# Reshaping an antibody against a Snodgrassella DUF551 protein

Our target was a DUF551 domain-containing protein from Snodgrassella: MNNFLNWYSVAKDGLPRKDCMCLTIAKYKQVVGYITMIEKTWYNKGAKRWEDASDLDENYFISRDRKVNYFVTHYIPISEIPIPE

Our starting binder was an antibody Fv: VH: EVQLVESGGGLVQPGGSLRLSCAASGFTYSNYADHWVRQAPGKGLEWVAYIYTKEGSSSYADSVKGRFTISADTSKNTAYLQMNSLRAEDTAVYYCAREVNIETGLVDTNTFYWGQGTLVTVSS VL: DIQMTQSPSSLSASVGDRVTITCRASQSIIYLLAWYQQKPGKAPKLLIYSAIFLQSGVPSRFSGSRSGTDFTLTISSLQPEDFATYYCQQLNVNPPFTFGQGTKVEIK

Predicted structure:
């Protein structure tokens, strides 16, 4: 049995229902179309916004919610990722 | 096999004009933009301009605005750089580069293909 | 306009050394950065796209990373064929798409 991650689709399943850290599949606009990034991103439920979690200083969260230039297509909350035994 | 070939470089006096061409062949991607990037002798790379005919957009570096015009003839798969009012500081090797979006449905990426360059020398 | 500050301007290293080259963006560009290798008399060659992904056909000793507006190109074990000048380029959606000033890597 393969151990696939069970991705949620934003289009099909909607956004996360609480504040959480996720792995995300995101699209970033360039001159020609979009490129795909897979990254760890905080979901801010109150703001309905994905925030950059690459900053280790917890006093900073960098928001990357740019409606035209950035969007998330899929996510999986880190808490739902299977931990190997 | 994809290829970009620049042509039209040469020696020109200050105040003169040149038209560079970038002929593309072997490309099957329909979603692309063409860029010009220049490199003065012994210096670094400088982005000059792009054209994206699919969206009808183009833009220029401040150092060339008003003097250079980028255009394309999609039927010939060729981009052009019309350079007017040339100055000594425009002396460089001019590269064309084609930015291509590769759409796989789930994972999309961009890559660049480069020509070998054409030398423009602006000198009395 | 976004300024790219690349360092060092040059370095000398021995075969097998770990080499790091950095670029700092003057404002956020997220992951919209490419790394290029250029040998004398040749066009630039794309090494890394989107700051962290290795271009097809590029040796696995090359890698890219991001920390905020700081970007790093690493060569884990320098080889003789890696003698070249390296450039970063920011590719944020709004032009101009500026380059760092370059890093010349010299191998002893």
């Amino acid at each position: 049995m393969n151990n696939f991650l069970n991705w949620y689709s934003v289009a099909k399943d909607g956004l996360p229902r609480k504040d959480c850290m996720c792995l995300t599949i995101a699209k970033y606009k360039q001159v020609v179309g979009y490129i795909t990034m897979i990254e760890k991103t905080w979901y801010n439920k109150g703001a309905k916004r994905w925030e950059d979690a690459s900053d280790l200083d917890e006093n900073y969260f960098i928001s990357r919610d740019r409606k035209v230039n950035y969007f998330v297509t899929h996510y999986i909350p880190i808490s739902e990722i299977p931990i190997p035994e | 096999e994809v290829q970009l070939v620049e042509s039209g470089g040469g020696l020109v006096q200050p105040g003169g004009s040149l038209r560079l061409s970038c002929a593309a062949s072997g490309f099957t991607y329909s979603n692309y933009a063409d860029h010009w990037v220049r490199q003065a002798p012994g210096k670094g790379l400088e982005w000059v301009a792009y054209i994206y005919t699919k969206e009808g957009s183009s833009s220029y570096a401040d150092s060339v605005k008003g003097r250079f015009t980028i255009s394309a003839d999609t039927s010939k798969n060729t981009a052009y750089l019309q350079m007017n009012s040339l100055r000594a500081e425009d002396t460089a090797v001019y590269y064309c580069a084609r930015e291509v979006n590769i759409e796989t449905g789930l994972v999309d990426t961009n890559t660049f293909y480069w020509g070998q360059g054409t030398l423009v020398t602006v000198s009395s | 306009d976004i300024q790219m500050t690349q360092s060092p301007s040059s370095l000398s290293a021995s075969v097998g050394d770990r080499v790091t080259i950095t670029c700092r963006a003057s404002q956020s560009i997220i992951y919209l950065l490419a790394w290029y290798q250029q040998k004398p008399g040749k066009a630039p060659k794309l090494l890394i796209y989107s700051a962290i992904f290795l271009q097809s056909g590029v040796p696995s000793r090359f890698s890219g990373s991001r920390s905020g507006t700081d970007f790093t190109l690493t060569i884990s074990s320098l080889q003789p064929e890696d003698f070249a000048t390296y450039y970063c380029q920011q590719l944020n959606v709004n032009p101009p798409f500026t380059f760092g000033q370059g890093t010349k890597v010299e191998i002893k």

The site centred on a target loop, Q30 to G33, and its flanking strands. The antibody's heavy chain (HC) gripped V31 and V32 and hydrogen-bonded along Y34 and T36, while its light chain (LC) covered Y28, K29 and M37.

Numbering is sequential along each chain, and residues without HC or LC belong to the target. The baseline means the best design so far. All structures and outcomes were model predictions, so experiments might show something different.

## 1. HC 99 and 107, LC 93

Bearing E to M at HC position 99, V to Y at HC 107 and V to Y at LC 93, the mutant had roughly unchanged predicted binding. LC Y93 hydrogen-bonded to N69 and HC Y107 reached I38, but HC N110 lost its bond to the V32 backbone. The baseline stayed.

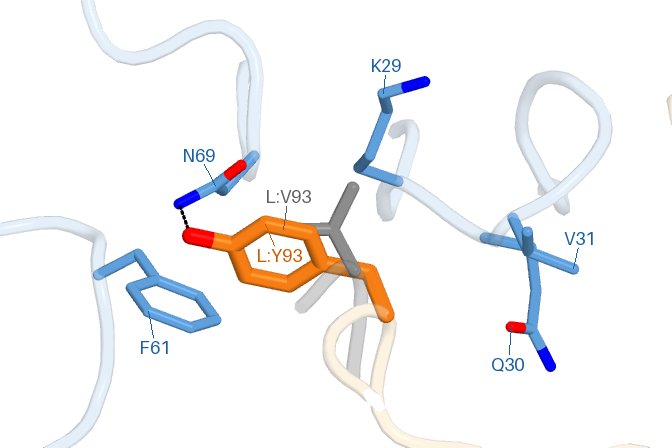
V to Y at LC 93, old side chain gray and new orange, with target residues including K29, Q30 and N69 in blue. These views use one predicted model apiece and draw its polar contacts as dashes; only those that persist from model to model count as bonds in the text.

## 2. HC 109 and 110, LC 97

Against the baseline, T to I at HC 109, N to M at HC 110 and F to W at LC 97 were predicted to leave binding similar. Methionine gave up hydrogen bonds to Q30 and V32, perhaps offset by a new salt bridge between LC R66 and D55. None was kept.

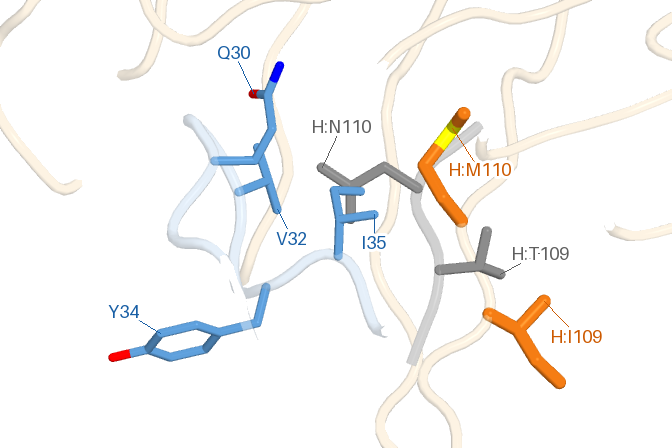
N to M at HC 110 and T to I at HC 109, with Q30, V32 and I35.

## 3. HC 33, LC 31 and 52

Let's talk about A to M at HC 33, Y to S at LC 31 and I to V at LC 52. They hardly changed predicted binding and were dropped. In a shifted pose, both LC positions stopped packing against M37, while LC S31 bonded to E39 and HC M33 met V31.

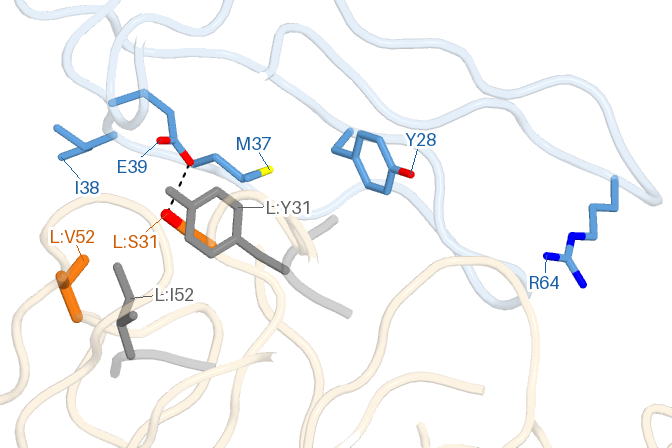
Y to S at LC 31 and I to V at LC 52, with M37 and E39.

## 4. HC 32 and 109, LC 91

With Y to F at HC 32, T to S at HC 109 and L to P at LC 91, modelled affinity stayed about level. The pose moved, but all three positions only grazed the target before and after, which may explain the tolerance. The baseline stood.

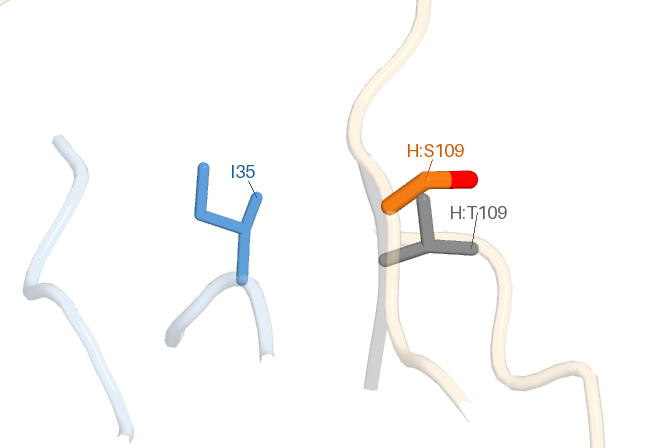
T to S at HC 109, with I35.

## 5. HC 32, 101 and 110

Y to F at HC 32, N to Y at HC 101 and N to F at HC 110 were predicted to make a poorer binder, and were discarded. Both asparagines had hydrogen-bonded to the target backbone. Losing them together may have mattered, but no reliable pose emerged to check.

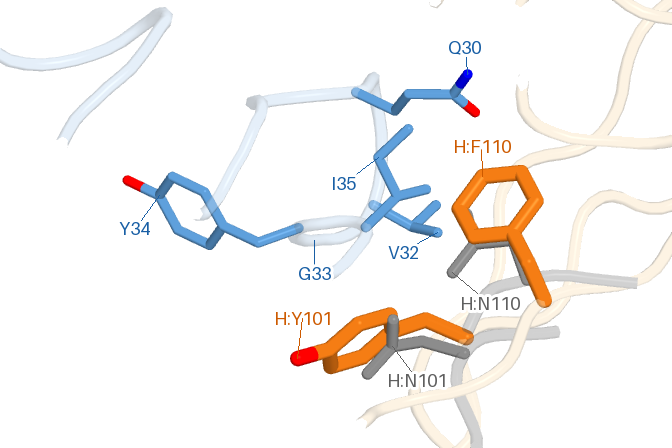
N to Y at HC 101 and N to F at HC 110, with Q30, V32 and Y34.

## 6. HC 106, LC 93

Consider L to N at HC 106 and V to W at LC 93. Predicted binding scarcely moved, so the baseline remained. The tryptophan kept K29 and added N69, while HC 106 lost its backbone bonds to K27 and T36, possibly an even trade.

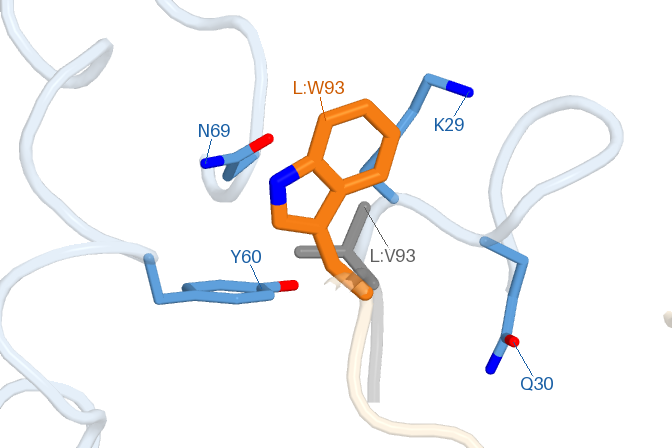
V to W at LC 93, with K29 and N69, the old binder overlaid on the new pose.

## 7. HC 101 and 108

Carrying N to M at HC 101 and D to W at HC 108, the mutant was predicted to bind less strongly and was dropped. HC D108 had paired with K27 and lain against T36. Tryptophan may have been too bulky there, though the binder could not be placed with confidence.

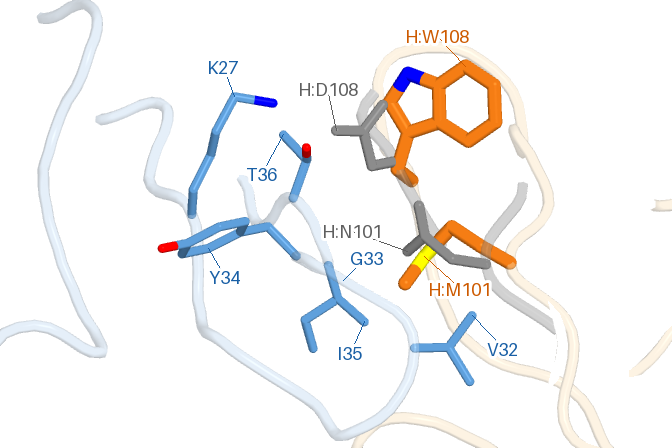
N to M at HC 101 and D to W at HC 108, with K27, Y34 and T36.

## 8. HC 52 and 101, LC 32

Y to H at HC 52, N to L at HC 101 and L to A at LC 32 left computed affinity near the baseline's, and were not kept. Packing against V31 and V32 survived, perhaps cushioning the loss of HC 101's hydrogen bonds and HC D108's salt bridge to K27.

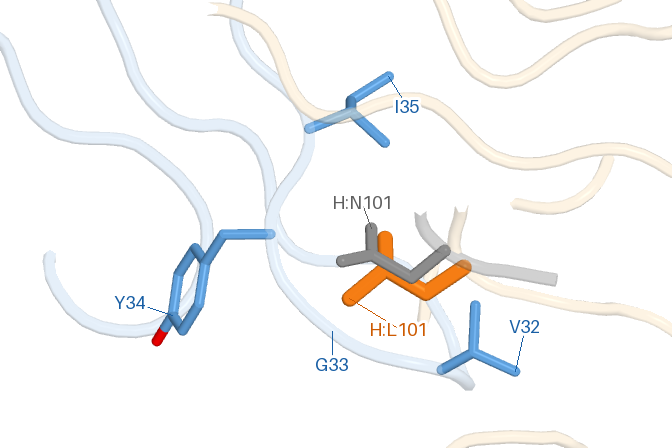
N to L at HC 101, with V32, G33 and Y34.

## 9. HC 106 and 108

Now take L to N at HC 106 and D to S at HC 108. They helped predicted binding, and this mutant became the baseline. Serine gave up the K27 salt bridge but kept the backbone pairing with T36, and its hydroxyl bonded to T36 and the Y34 backbone. A small polar group plausibly suited this strand edge, though the serine was never tested alone.

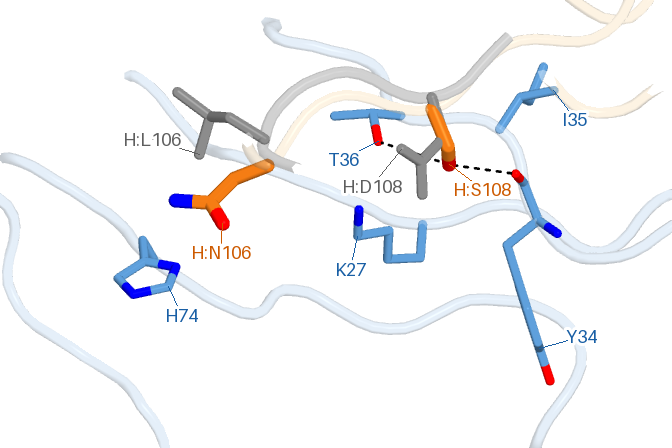
D to S at HC 108 and L to N at HC 106, with K27, Y34 and T36.

## 10. HC 99, 101 and 110

Bearing E to T at HC 99 and N to L at both HC 101 and 110, the mutant had weaker predicted binding, so mutant 9 stayed. No trustworthy pose emerged. Leucine side chains cannot replace the asparagines' bonds to the V32 and Y34 backbone, a possible echo of mutant 5.

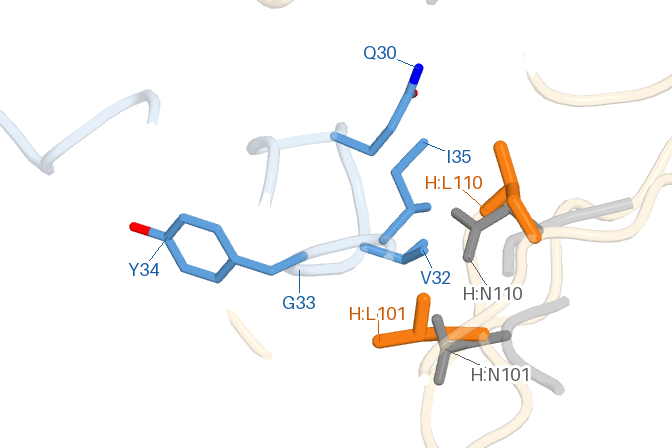
N to L at HC 101 and 110, with Q30, V32 and Y34.

## 11. HC 110, LC 28 and 32

Against the baseline, N to A at HC 110, S to R at LC 28 and L to H at LC 32 were predicted to give a comparable binder. LC H32 bonded to K29, Q30 and Y60, and LC R28 to D55, perhaps only compensating for alanine's faint contact with the loop. None carried forward.

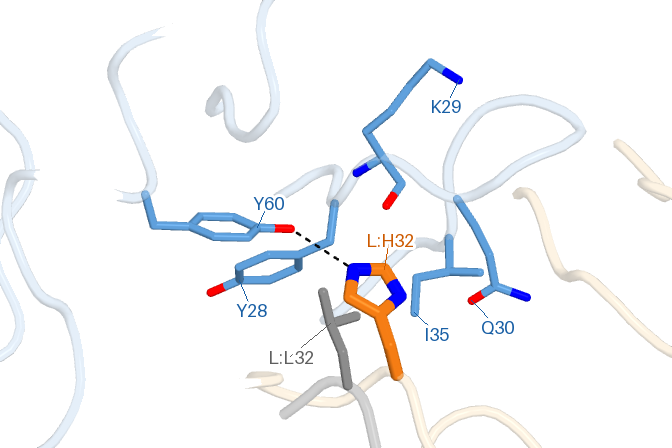
L to H at LC 32, with K29, Q30 and Y60.

## 12. HC 33 and 106, LC 31

Let's turn to A to S at HC 33, N to T at HC 106 and Y to F at LC 31. They hurt predicted binding and were discarded. The HC N106 backbone had bonded to K27, and LC Y31 had rested on M37. Without a dependable pose, the decline went unexplained.

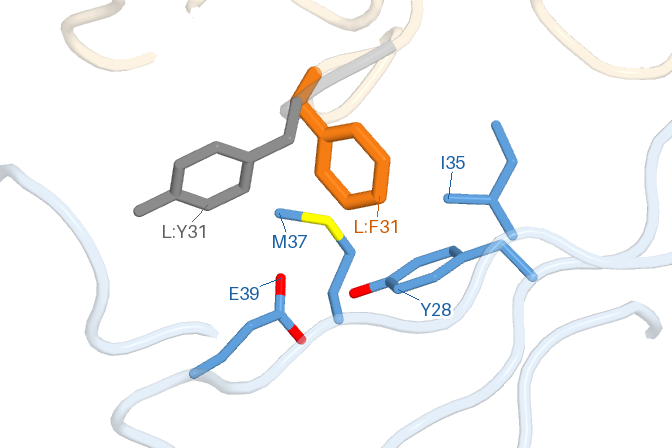
Y to F at LC 31, with Y28, M37 and E39.

## 13. HC 32, 99 and 106

With Y to S at HC 32, E to T at HC 99 and N to I at HC 106, the mutant was expected to bind less tightly. Isoleucine exchanged the backbone bond to K27 for packing against I25 and I38, while the other two positions kept their contacts. That gave no clear cause, and the baseline held.

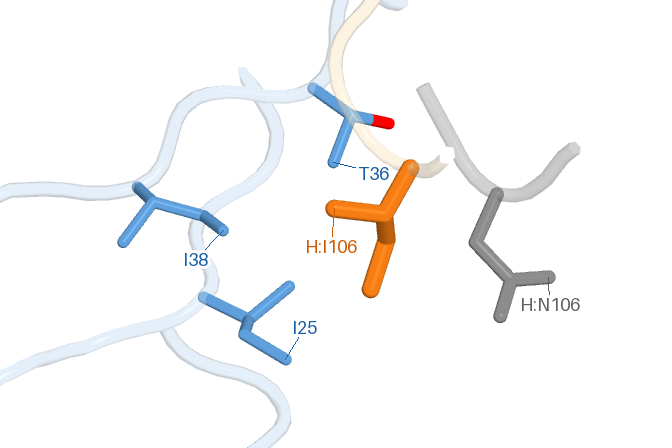
N to I at HC 106, with I25, T36 and I38, the old binder overlaid on the new pose.

## 14. HC 99, LC 30 and 32

E to H at HC 99, I to Y at LC 30 and L to A at LC 32 were predicted to make a better binder, which became the baseline. LC I30 had packed only against Y28. In a shifted pose, tyrosine also reached M37, E39, R66 and Y70, hydrogen-bonding to E39. LC A32 eased off I35 and may have made room, while HC H99 stayed on V32. The swaps' separate shares were unknown.

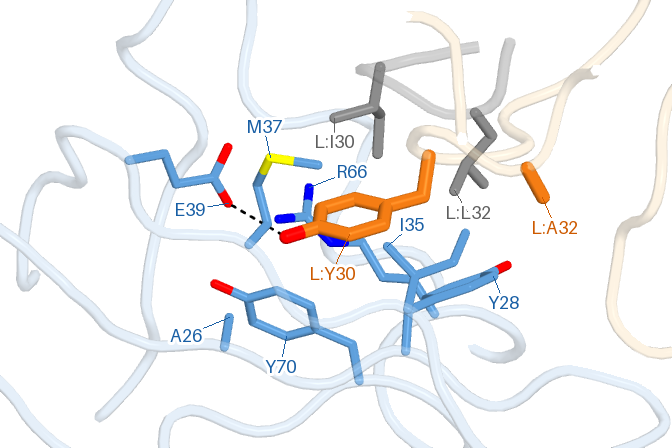
I to Y at LC 30 and L to A at LC 32, with Y28, M37, E39 and Y70.

## 15. HC 52 and 99, LC 97

Next came Y to S at HC 52, H to E at HC 99 and F to L at LC 97. They weakened modelled binding and were dropped. HC E99 still met V32, but HC S52 only brushed V31 and LC L97 lost hold of it, suggesting that the aromatic rings had usefully buried this hydrophobic loop.

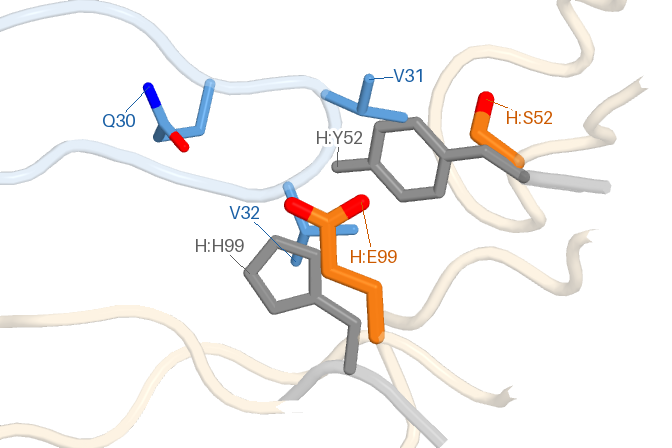
H to E at HC 99 and Y to S at HC 52, with Q30, V31 and V32.

## 16. HC 101, 102 and 107

Bearing N to F at HC 101, I to V at HC 102 and V to K at HC 107, the mutant was predicted to bind more strongly and became the baseline. Phenylalanine extended the packing on V32 and G33 to Y34, and HC E103 gained a salt bridge to K27. The ring plausibly helped by covering more surface. The other two new residues made no lasting contact, but could have reshaped their loop.

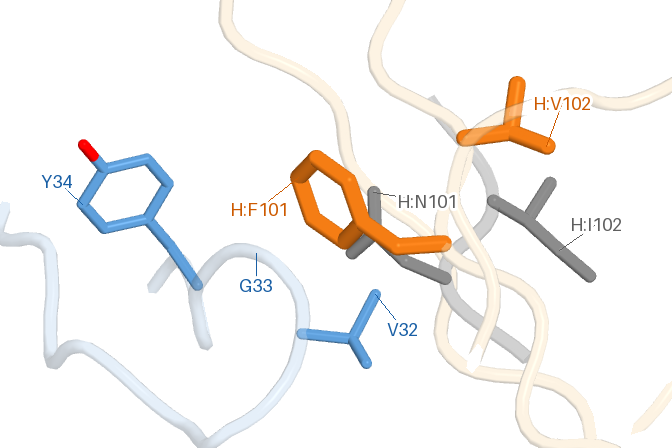
N to F at HC 101 and I to V at HC 102, with V32, G33 and Y34.

## What the predictions favored

The best design was mutant 16, which also carried the swaps of mutants 9 and 14: VH: EVQLVESGGGLVQPGGSLRLSCAASGFTYSNYADHWVRQAPGKGLEWVAYIYTKEGSSSYADSVKGRFTISADTSKNTAYLQMNSLRAEDTAVYYCARHVFVETGNKSTNTFYWGQGTLVTVSS VL: DIQMTQSPSSLSASVGDRVTITCRASQSIYYALAWYQQKPGKAPKLLIYSAIFLQSGVPSRFSGSRSGTDFTLTISSLQPEDFATYYCQQLNVNPPFTFGQGTKVEIK

It was predicted to bind far better than the start, with moderate confidence in its interface.

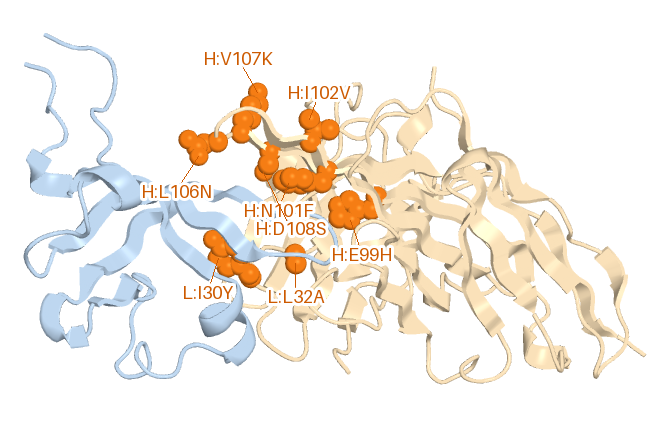
The final complex, target pale blue and binder pale orange, with side chains changed from the start as orange spheres.

The predictions favored aromatic cover for the target loop, with HC Y50, HC Y52 and LC F97 around V31, and HC F101 across V32 to Y34. Along the strands they favored small polar partners, HC S108 for T36 and HC N110 for the Y34 backbone, with acidic HC E103 facing K27. LC Y30 supplied a ring for Y28 and a hydroxyl for E39, while LC Y31, LC I52 and LC F53 gave M37 hydrophobic company.

Because swaps came in groups, the warnings were tentative. The predictions disfavored shrinking the rings around V31, adding bulk at HC 108, putting threonine at HC 99 or a beta-branched residue at HC 106, and replacing both HC N101 and HC N110 with large hydrophobic residues at once.